Biochemist: The target is a bacterial STAS/SEC14 domain-containing protein, with this sequence: MNPEVSFDHPSRIITMRFVGTVNYDTLIGFMTHLLEHPEFNQEYDGICDTRDAVLELSYEDLIKFRAWLETRDRDGKSRGRWAIVADTNLNYATSRMWEGLSAGYYASLRVFKNEEDALAWLHARA

The starting minibinder is: NKEKKELKKFLLGELDYFADYLKKNNPKLYKEYKKKKKDFKEGVDDEEYLKKIFKFFQKVQKIIQ

Folding the sequences together gives this model.
Amino acid sequence: MNPEVSFDHPSRIITMRFVGTVNYDTLIGFMTHLLEHPEFNQEYDGICDTRDAVLELSYEDLIKFRAWLETRDRDGKSRGRWAIVADTNLNYATSRMWEGLSAGYYASLRVFKNEEDALAWLHARA
Amino acid sequence: NKEKKELKKFLLGELDYFADYLKKNNPKLYKEYKKKKKDFKEGVDDEEYLKKIFKFFQKVQKIIQ
Repeated sequence: MNPEVSFDHPSRIITMRFVGTVNYDTLIGFMTHLLEHPEFNQEYDGICDTRDAVLELSYEDLIKFRAWLETRDRDGKSRGRWAIVADTNLNYATSRMWEGLSAGYYASLRVFKNEEDALAWLHARA
Repeated sequence: NKEKKELKKFLLGELDYFADYLKKNNPKLYKEYKKKKKDFKEGVDDEEYLKKIFKFFQKVQKIIQ
């Protein structure tokens, strides 16, 4: 299963929809695909929708993921706000751990249980 | 920090919600939960406690499904 990635350029929002089991290797593959996408712009806001996925990411996987992202760090360029939509206990807890471990990498990152709240949060600064 | 504090509250709250279920259906996990909770009260480092509770929470969720 591949994630669906879409770009709404007028609103400057990236949407990623995960499907199936997401472990460290599939997460890195998904993120590589996004970061190498010709439409990718790191200043865009984003939504990561996990409602059709199972996040199988340990604490150590998340530490490795943070380190991997930092190998792609830019010289002071800003990053947008990212919302994660997670409606199972497993996905929510895992996303909340990532919220804590990703401090300083995104403009902000927040976890929501439904898409409506995530979109409201991203549009509140419009 | 604030995000870690909120996550600890969520994890412990959910485990407390499931505690009666665990006591009846998986008493070994229930006893393990009580030990983890005791460690928090005895001043175990917040970062290490959060990591331990998170790993335990993931274990419980995979077993309960």

Structural biologist: Every structure and binding effect we discuss is computed, and none is measured.

Biochemist: What happens with phenylalanine 10 to isoleucine in the binder's first helix, plus lysine 55 to glutamine in its third?

Structural biologist: Predicted affinity is much lower. Phe10 lies against the target's Tyr92 and Ala93, whereas isoleucine meets Arg96 instead. Gln55 gives up the lysine's faint contact with target Glu60, and binder Glu6 loses its salt bridge to Arg96. Losing the broad aromatic ring may matter, but the edits come together. The starting design remains the current lead.

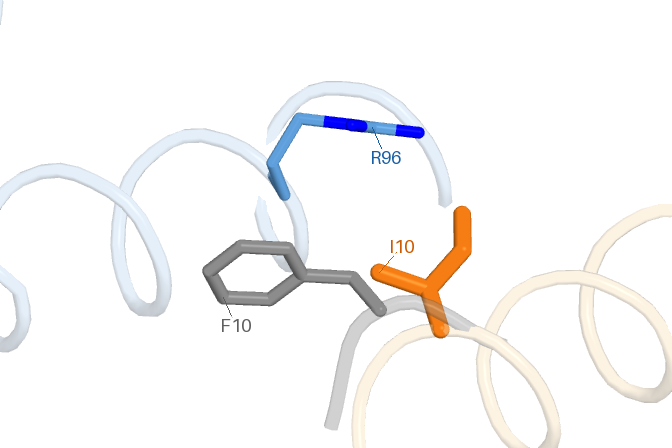
Phenylalanine 10 to isoleucine near target Arg96, with the old binder laid onto the new pose, the old side chain gray, the new one orange and target residues blue. Dashes in these pictures mark polar contacts in a single prediction; the text goes by what most predictions agree on, which may be fewer bonds.

Biochemist: And lysine 55 to asparagine alone?

Structural biologist: The calculation disfavors it. Asn55 gains hydrogen bonds to the target's Glu60 and Tyr59 backbone, but binder Glu3 and Gln61 lose their contacts. The new bonds may not repay those losses, or the removal of a positive charge near Glu60.

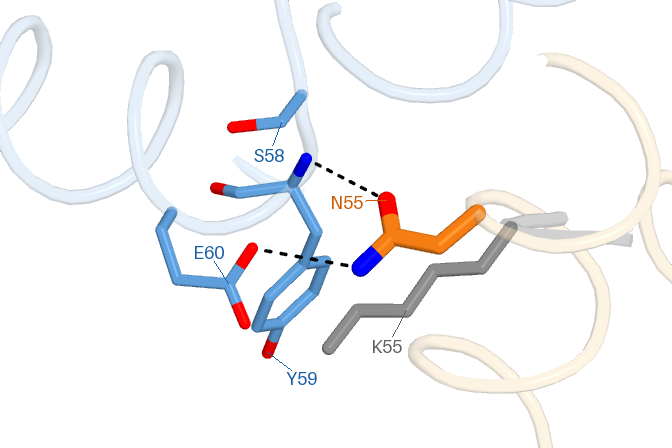
Lysine 55 to asparagine, with target Ser58, Tyr59 and Glu60.

Biochemist: What about leucine 50 to glutamine with phenylalanine 54 to tyrosine, both in the third helix?

Structural biologist: The pair is predicted to destabilize the complex. Gln50 only grazes target Met97, which leucine rests against. Tyr54 hydrogen-bonds to the target's Thr94 and Leu57 backbone but leaves Ala93, while binder Gln58 loses its own bond to Thr94. Both edits add polarity to a largely hydrophobic patch, which may be the cost.

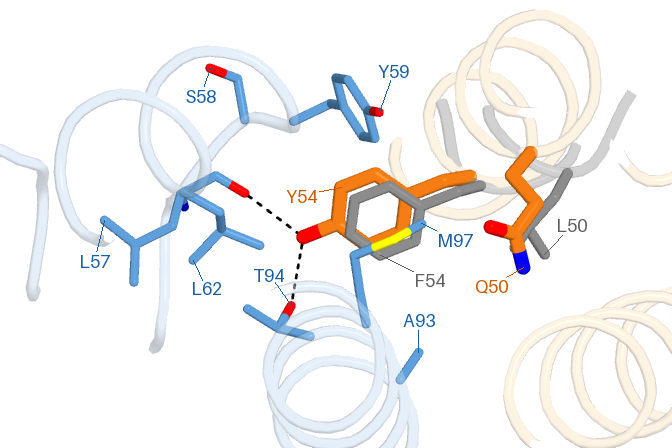
Leucine 50 to glutamine and phenylalanine 54 to tyrosine, with target residues including Leu57, Thr94 and Met97.

Biochemist: Suppose the edit is leucine 50 to valine?

Structural biologist: Predicted affinity is lower. Valine, like glutamine, hardly meets target Met97, and binder Gln58 again loses its bond to Thr94. The position seems to need both hydrophobicity and reach.

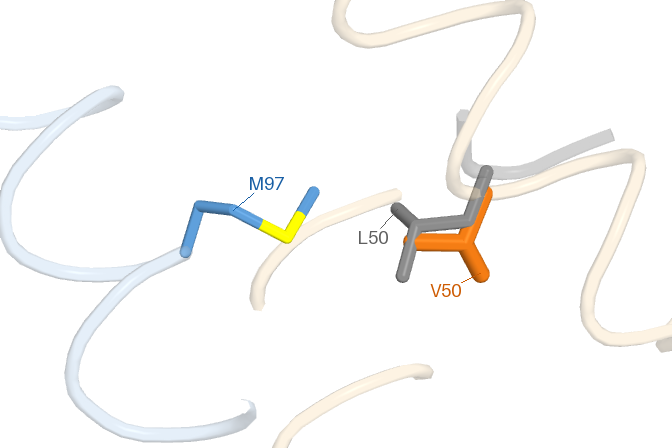
Leucine 50 to valine beside target Met97.

Biochemist: How does glutamate 14 to lysine fare, in the first helix?

Structural biologist: The predicted effect is positive, and this becomes the current lead. Glu14 hydrogen-bonds to target Asn89, while lysine lies against that residue instead. The contacts don't explain the gain, though the reversed charge may suit a target that is acidic overall.

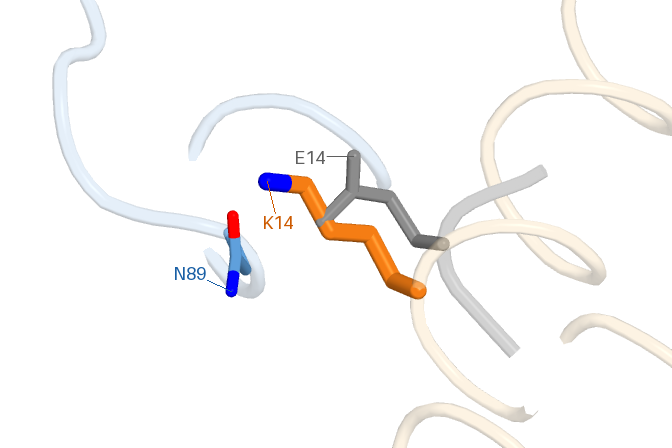
Glutamate 14 to lysine beside target Asn89.

Biochemist: What do glutamate 3 to valine and glutamine 61 to glutamate do?

Structural biologist: Together they are predicted to stabilize the complex. Near the binder's N-terminus, Glu3 only brushes target Arg96, but valine settles against Glu99 and Gly100. Glycine has no side chain, so a small hydrophobic group can approach closely. In the third helix, Glu61 keeps the contact with target Asn89 and adds a hydrogen bond. Binder Lys4 also reaches Gly100, and Leu7 reaches Ala93. Either edit could be responsible, and both join the current lead.

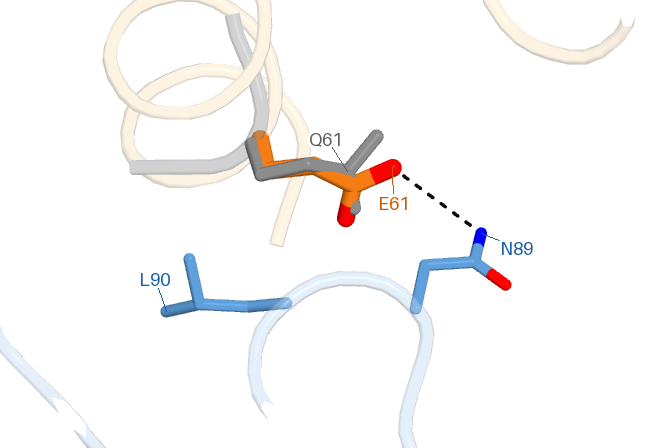
Glutamine 61 to glutamate, with target Asn89 and Leu90.

Biochemist: What about leucine 7 to serine with phenylalanine 10 to tyrosine?

Structural biologist: By the model, this design is far less likely to bind. It cannot be placed reliably on the target, so its contacts are unknown. In the current lead, Leu7 covers the target's Ala93, Arg96 and Met97, with Phe10 one helical turn away. A small, polar serine would plausibly leave that surface uncovered, but this design alone cannot separate the edits.

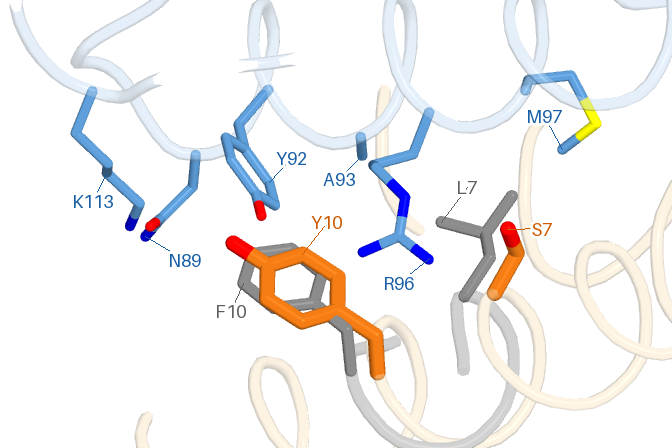
Leucine 7 to serine and phenylalanine 10 to tyrosine, with target residues including Tyr92, Ala93, Arg96 and Met97.

Biochemist: And glutamine 65 to leucine, at the binder's C-terminus?

Structural biologist: It is strongly disfavored by the calculation. Gln65 lightly touches target Leu90, whereas leucine finds no lasting partner, and binder Glu61 sits less closely against Asn89. Such small changes don't account for so large a drop.

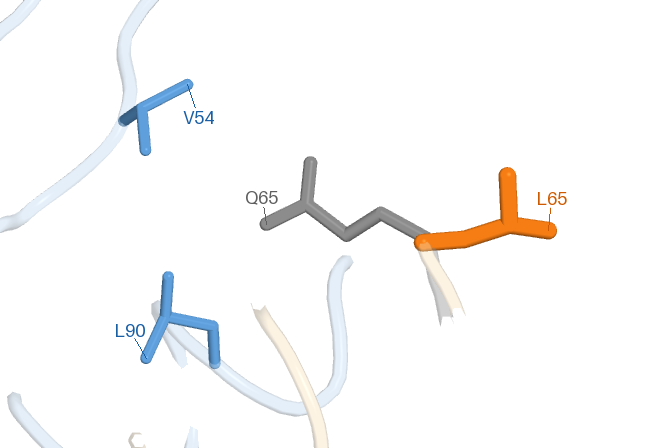
Glutamine 65 to leucine, with target Val54 and Leu90.

Biochemist: What does leucine 7 to alanine do?

Structural biologist: Predicted affinity falls sharply. Alanine loses the target's Ala93 and Met97 and only skims Arg96, and binder Phe54 also comes away from Ala93. Alanine suits helices, so the likely problem is the missing hydrophobic bulk.

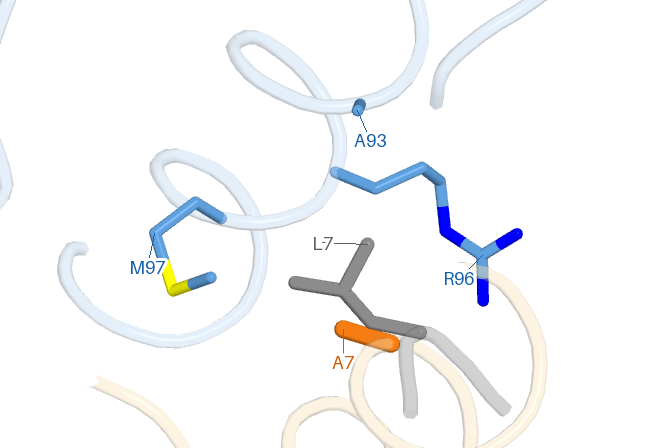
Leucine 7 to alanine, with target Ala93, Arg96 and Met97.

Biochemist: How about lysine 4 to isoleucine?

Structural biologist: The predicted effect is negative. Lys4 lies against target Gly100, perhaps through its long, flexible chain, while isoleucine makes no consistent contact in this design. Added hydrophobicity need not add interface.

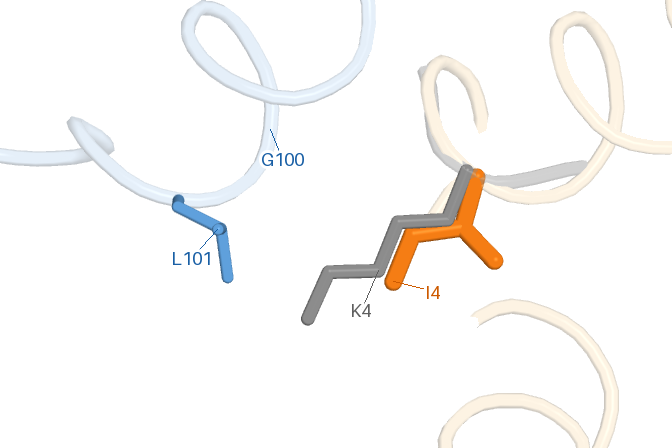
Lysine 4 to isoleucine, with target Gly100 and Leu101.

Biochemist: Then leucine 7 to isoleucine together with leucine 50 to isoleucine?

Structural biologist: These are predicted to destabilize the complex greatly. Ile7 keeps leucine's partners, and Ile50 keeps target Met97 and adds Tyr59, although binder Lys4 slips off Gly100 and Glu61 loosens against Asn89. The contacts explain little here. Isoleucine branches next to the backbone, which may fit these helical sites less well.

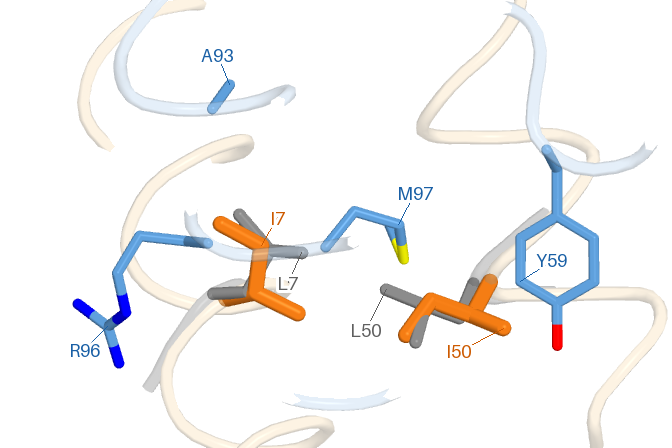
Leucine 7 to isoleucine and leucine 50 to isoleucine, with target Tyr59, Ala93, Arg96 and Met97.

Biochemist: What about phenylalanine 10 to tyrosine by itself?

Structural biologist: Predicted affinity is essentially unchanged, so the current lead keeps phenylalanine. The ring still lies against the target's Tyr92 and Ala93, and the contact with Asn89 becomes a hydrogen bond. Either aromatic ring appears acceptable, which points to serine as the main problem in the earlier pairing.

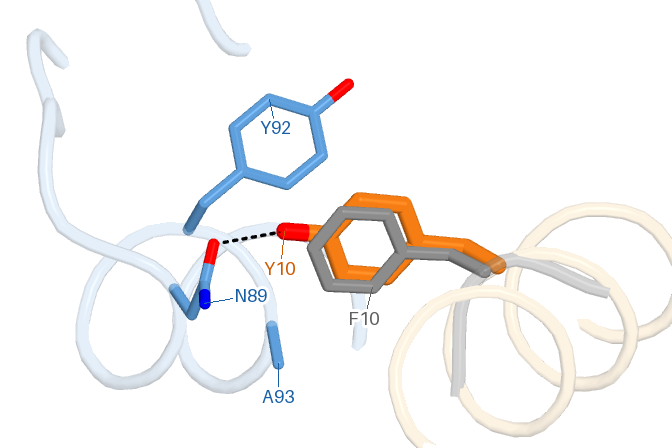
Phenylalanine 10 to tyrosine, with target Asn89, Tyr92 and Ala93.

Biochemist: And phenylalanine 18 to tyrosine with phenylalanine 40 to alanine?

Structural biologist: The calculation favors this design, and it becomes the current lead. In the first helix, Phe18 hardly reaches target Asn89, but tyrosine's hydroxyl can span the gap, and a hydrogen bond forms as binder Glu61 lets go of Asn89. Position 40, in the second helix, has no stable contact with the target before or after. The new bond is a plausible cause, though an effect of Ala40 on the fold can't be excluded.

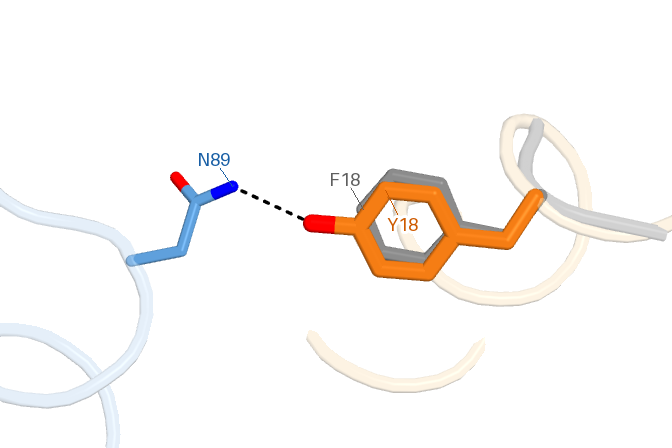
Phenylalanine 18 to tyrosine beside target Asn89.

Biochemist: What happens with leucine 7 to alanine plus glycine 43 to lysine?

Structural biologist: The predicted effect is strongly negative. Ala7 keeps only target Arg96, binder Phe54 again loses Ala93, and Phe10 loses Asn89. Position 43, in a loop, doesn't engage the target either way. The result resembles that of Ala7 alone.

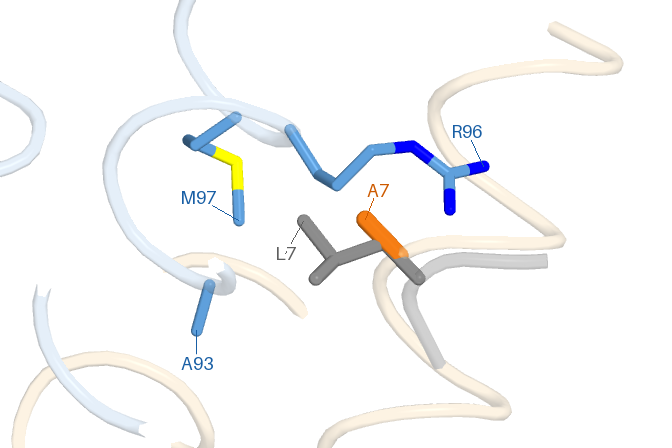
Leucine 7 to alanine, with target Ala93, Arg96 and Met97.

Biochemist: And tyrosine 18 to serine?

Structural biologist: The model makes binding much less likely, and gives no dependable arrangement for the complex. Serine keeps a hydroxyl but is probably too short to reach target Asn89. Losing the ring may also weaken the binder's own fold.

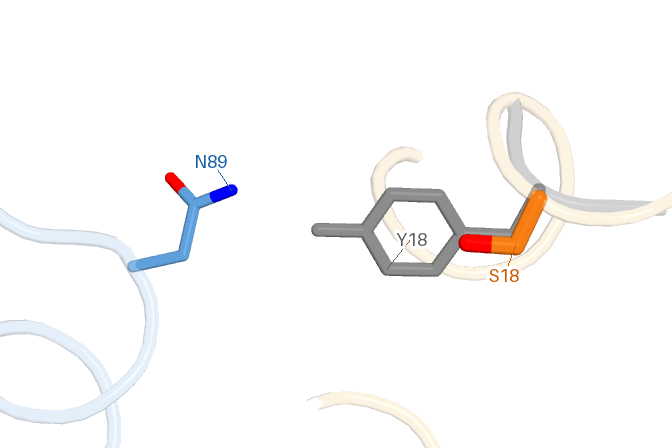
Tyrosine 18 to serine near target Asn89, with the variant laid onto the earlier design's pose.

Biochemist: What if lysine 4 to isoleucine accompanies leucine 7 to alanine?

Structural biologist: Predicted affinity is lower. Here Ile4 extends beyond target Gly100 to Met97 and Leu101, while Ala7 keeps Arg96 and Met97 but loses Ala93. The drop is smaller than in the other Ala7 designs, so isoleucine may partly cover the surface that leucine vacates.

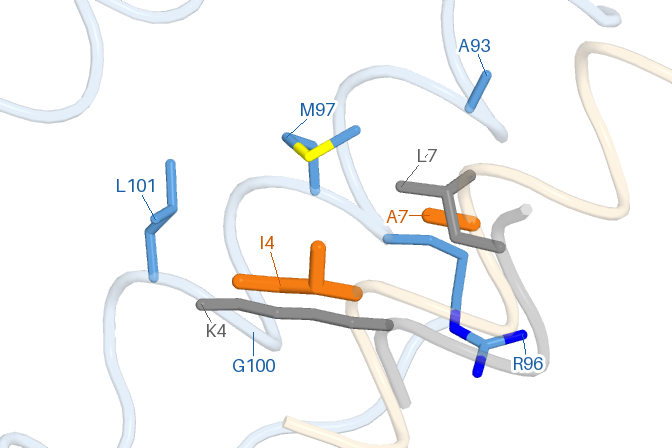
Lysine 4 to isoleucine and leucine 7 to alanine, with target Ala93, Arg96, Met97, Gly100 and Leu101.

Biochemist: And lysine 4 to isoleucine with lysine 8 to leucine?

Structural biologist: A large destabilization of the complex is predicted. Ile4 loses target Gly100, position 8 stays clear of the target, and binder Val3 comes off Glu99. The pair removes positive charge and adds hydrophobic side chains with no target partner, and either change could contribute.

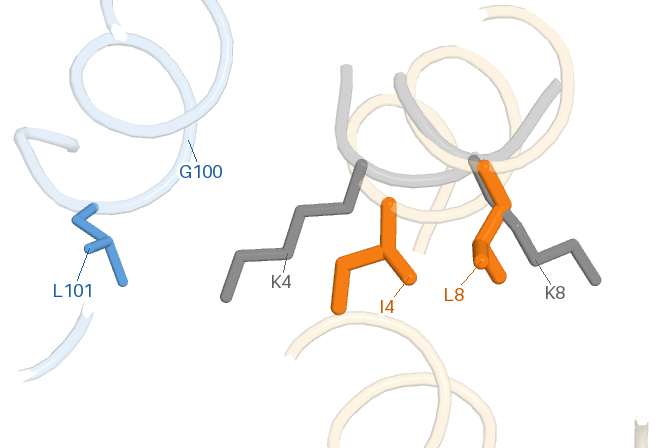
Lysine 4 to isoleucine and lysine 8 to leucine, with target Gly100 and Leu101.

Biochemist: Which design is best overall?

Structural biologist: The current lead, which carries glutamate 3 to valine, glutamate 14 to lysine, phenylalanine 18 to tyrosine, phenylalanine 40 to alanine and glutamine 61 to glutamate. Its predicted affinity is far higher than the starting design's, and its interface is modelled with confidence.

Its sequence is: NKVKKELKKFLLGKLDYYADYLKKNNPKLYKEYKKKKKDAKEGVDDEEYLKKIFKFFQKVEKIIQ

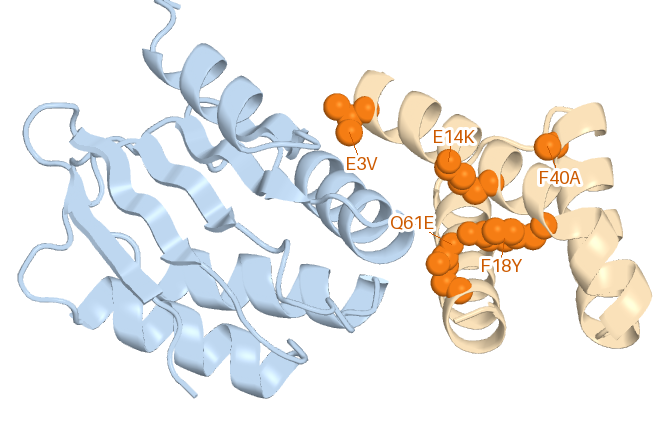
The whole final complex, with the target pale blue, the binder pale orange and side chains that differ from the start as orange spheres.

Biochemist: So what does this target want from a binder?

Structural biologist: The predictions favor hydrophobic side chains from the binder's first and third helices covering the target helix around Ala93 and Met97. That means leucine at 7 and 50, an aromatic ring at 10, and Phe54, with Phe57 alongside, though 57 is never varied.

Around that core, the best design sets Val3 and Lys4 against target Gly100, and Lys14 and the long, hydrogen-bonding Tyr18 against Asn89. Binder Glu6 pairs with Arg96, Glu47 bonds to Tyr59, and Gln58 bonds to the Leu57 backbone.

The predictions argue against shrinking binder positions 7, 18 or 50, and against replacing Lys4, Lys55 or Gln65 with the residues tried. They also disfavor designs that add polarity or isoleucine to the core, although those edits appear only in pairs. An extra hydrogen bond or hydrophobic group is not enough by itself, and seems most useful when the core contacts survive.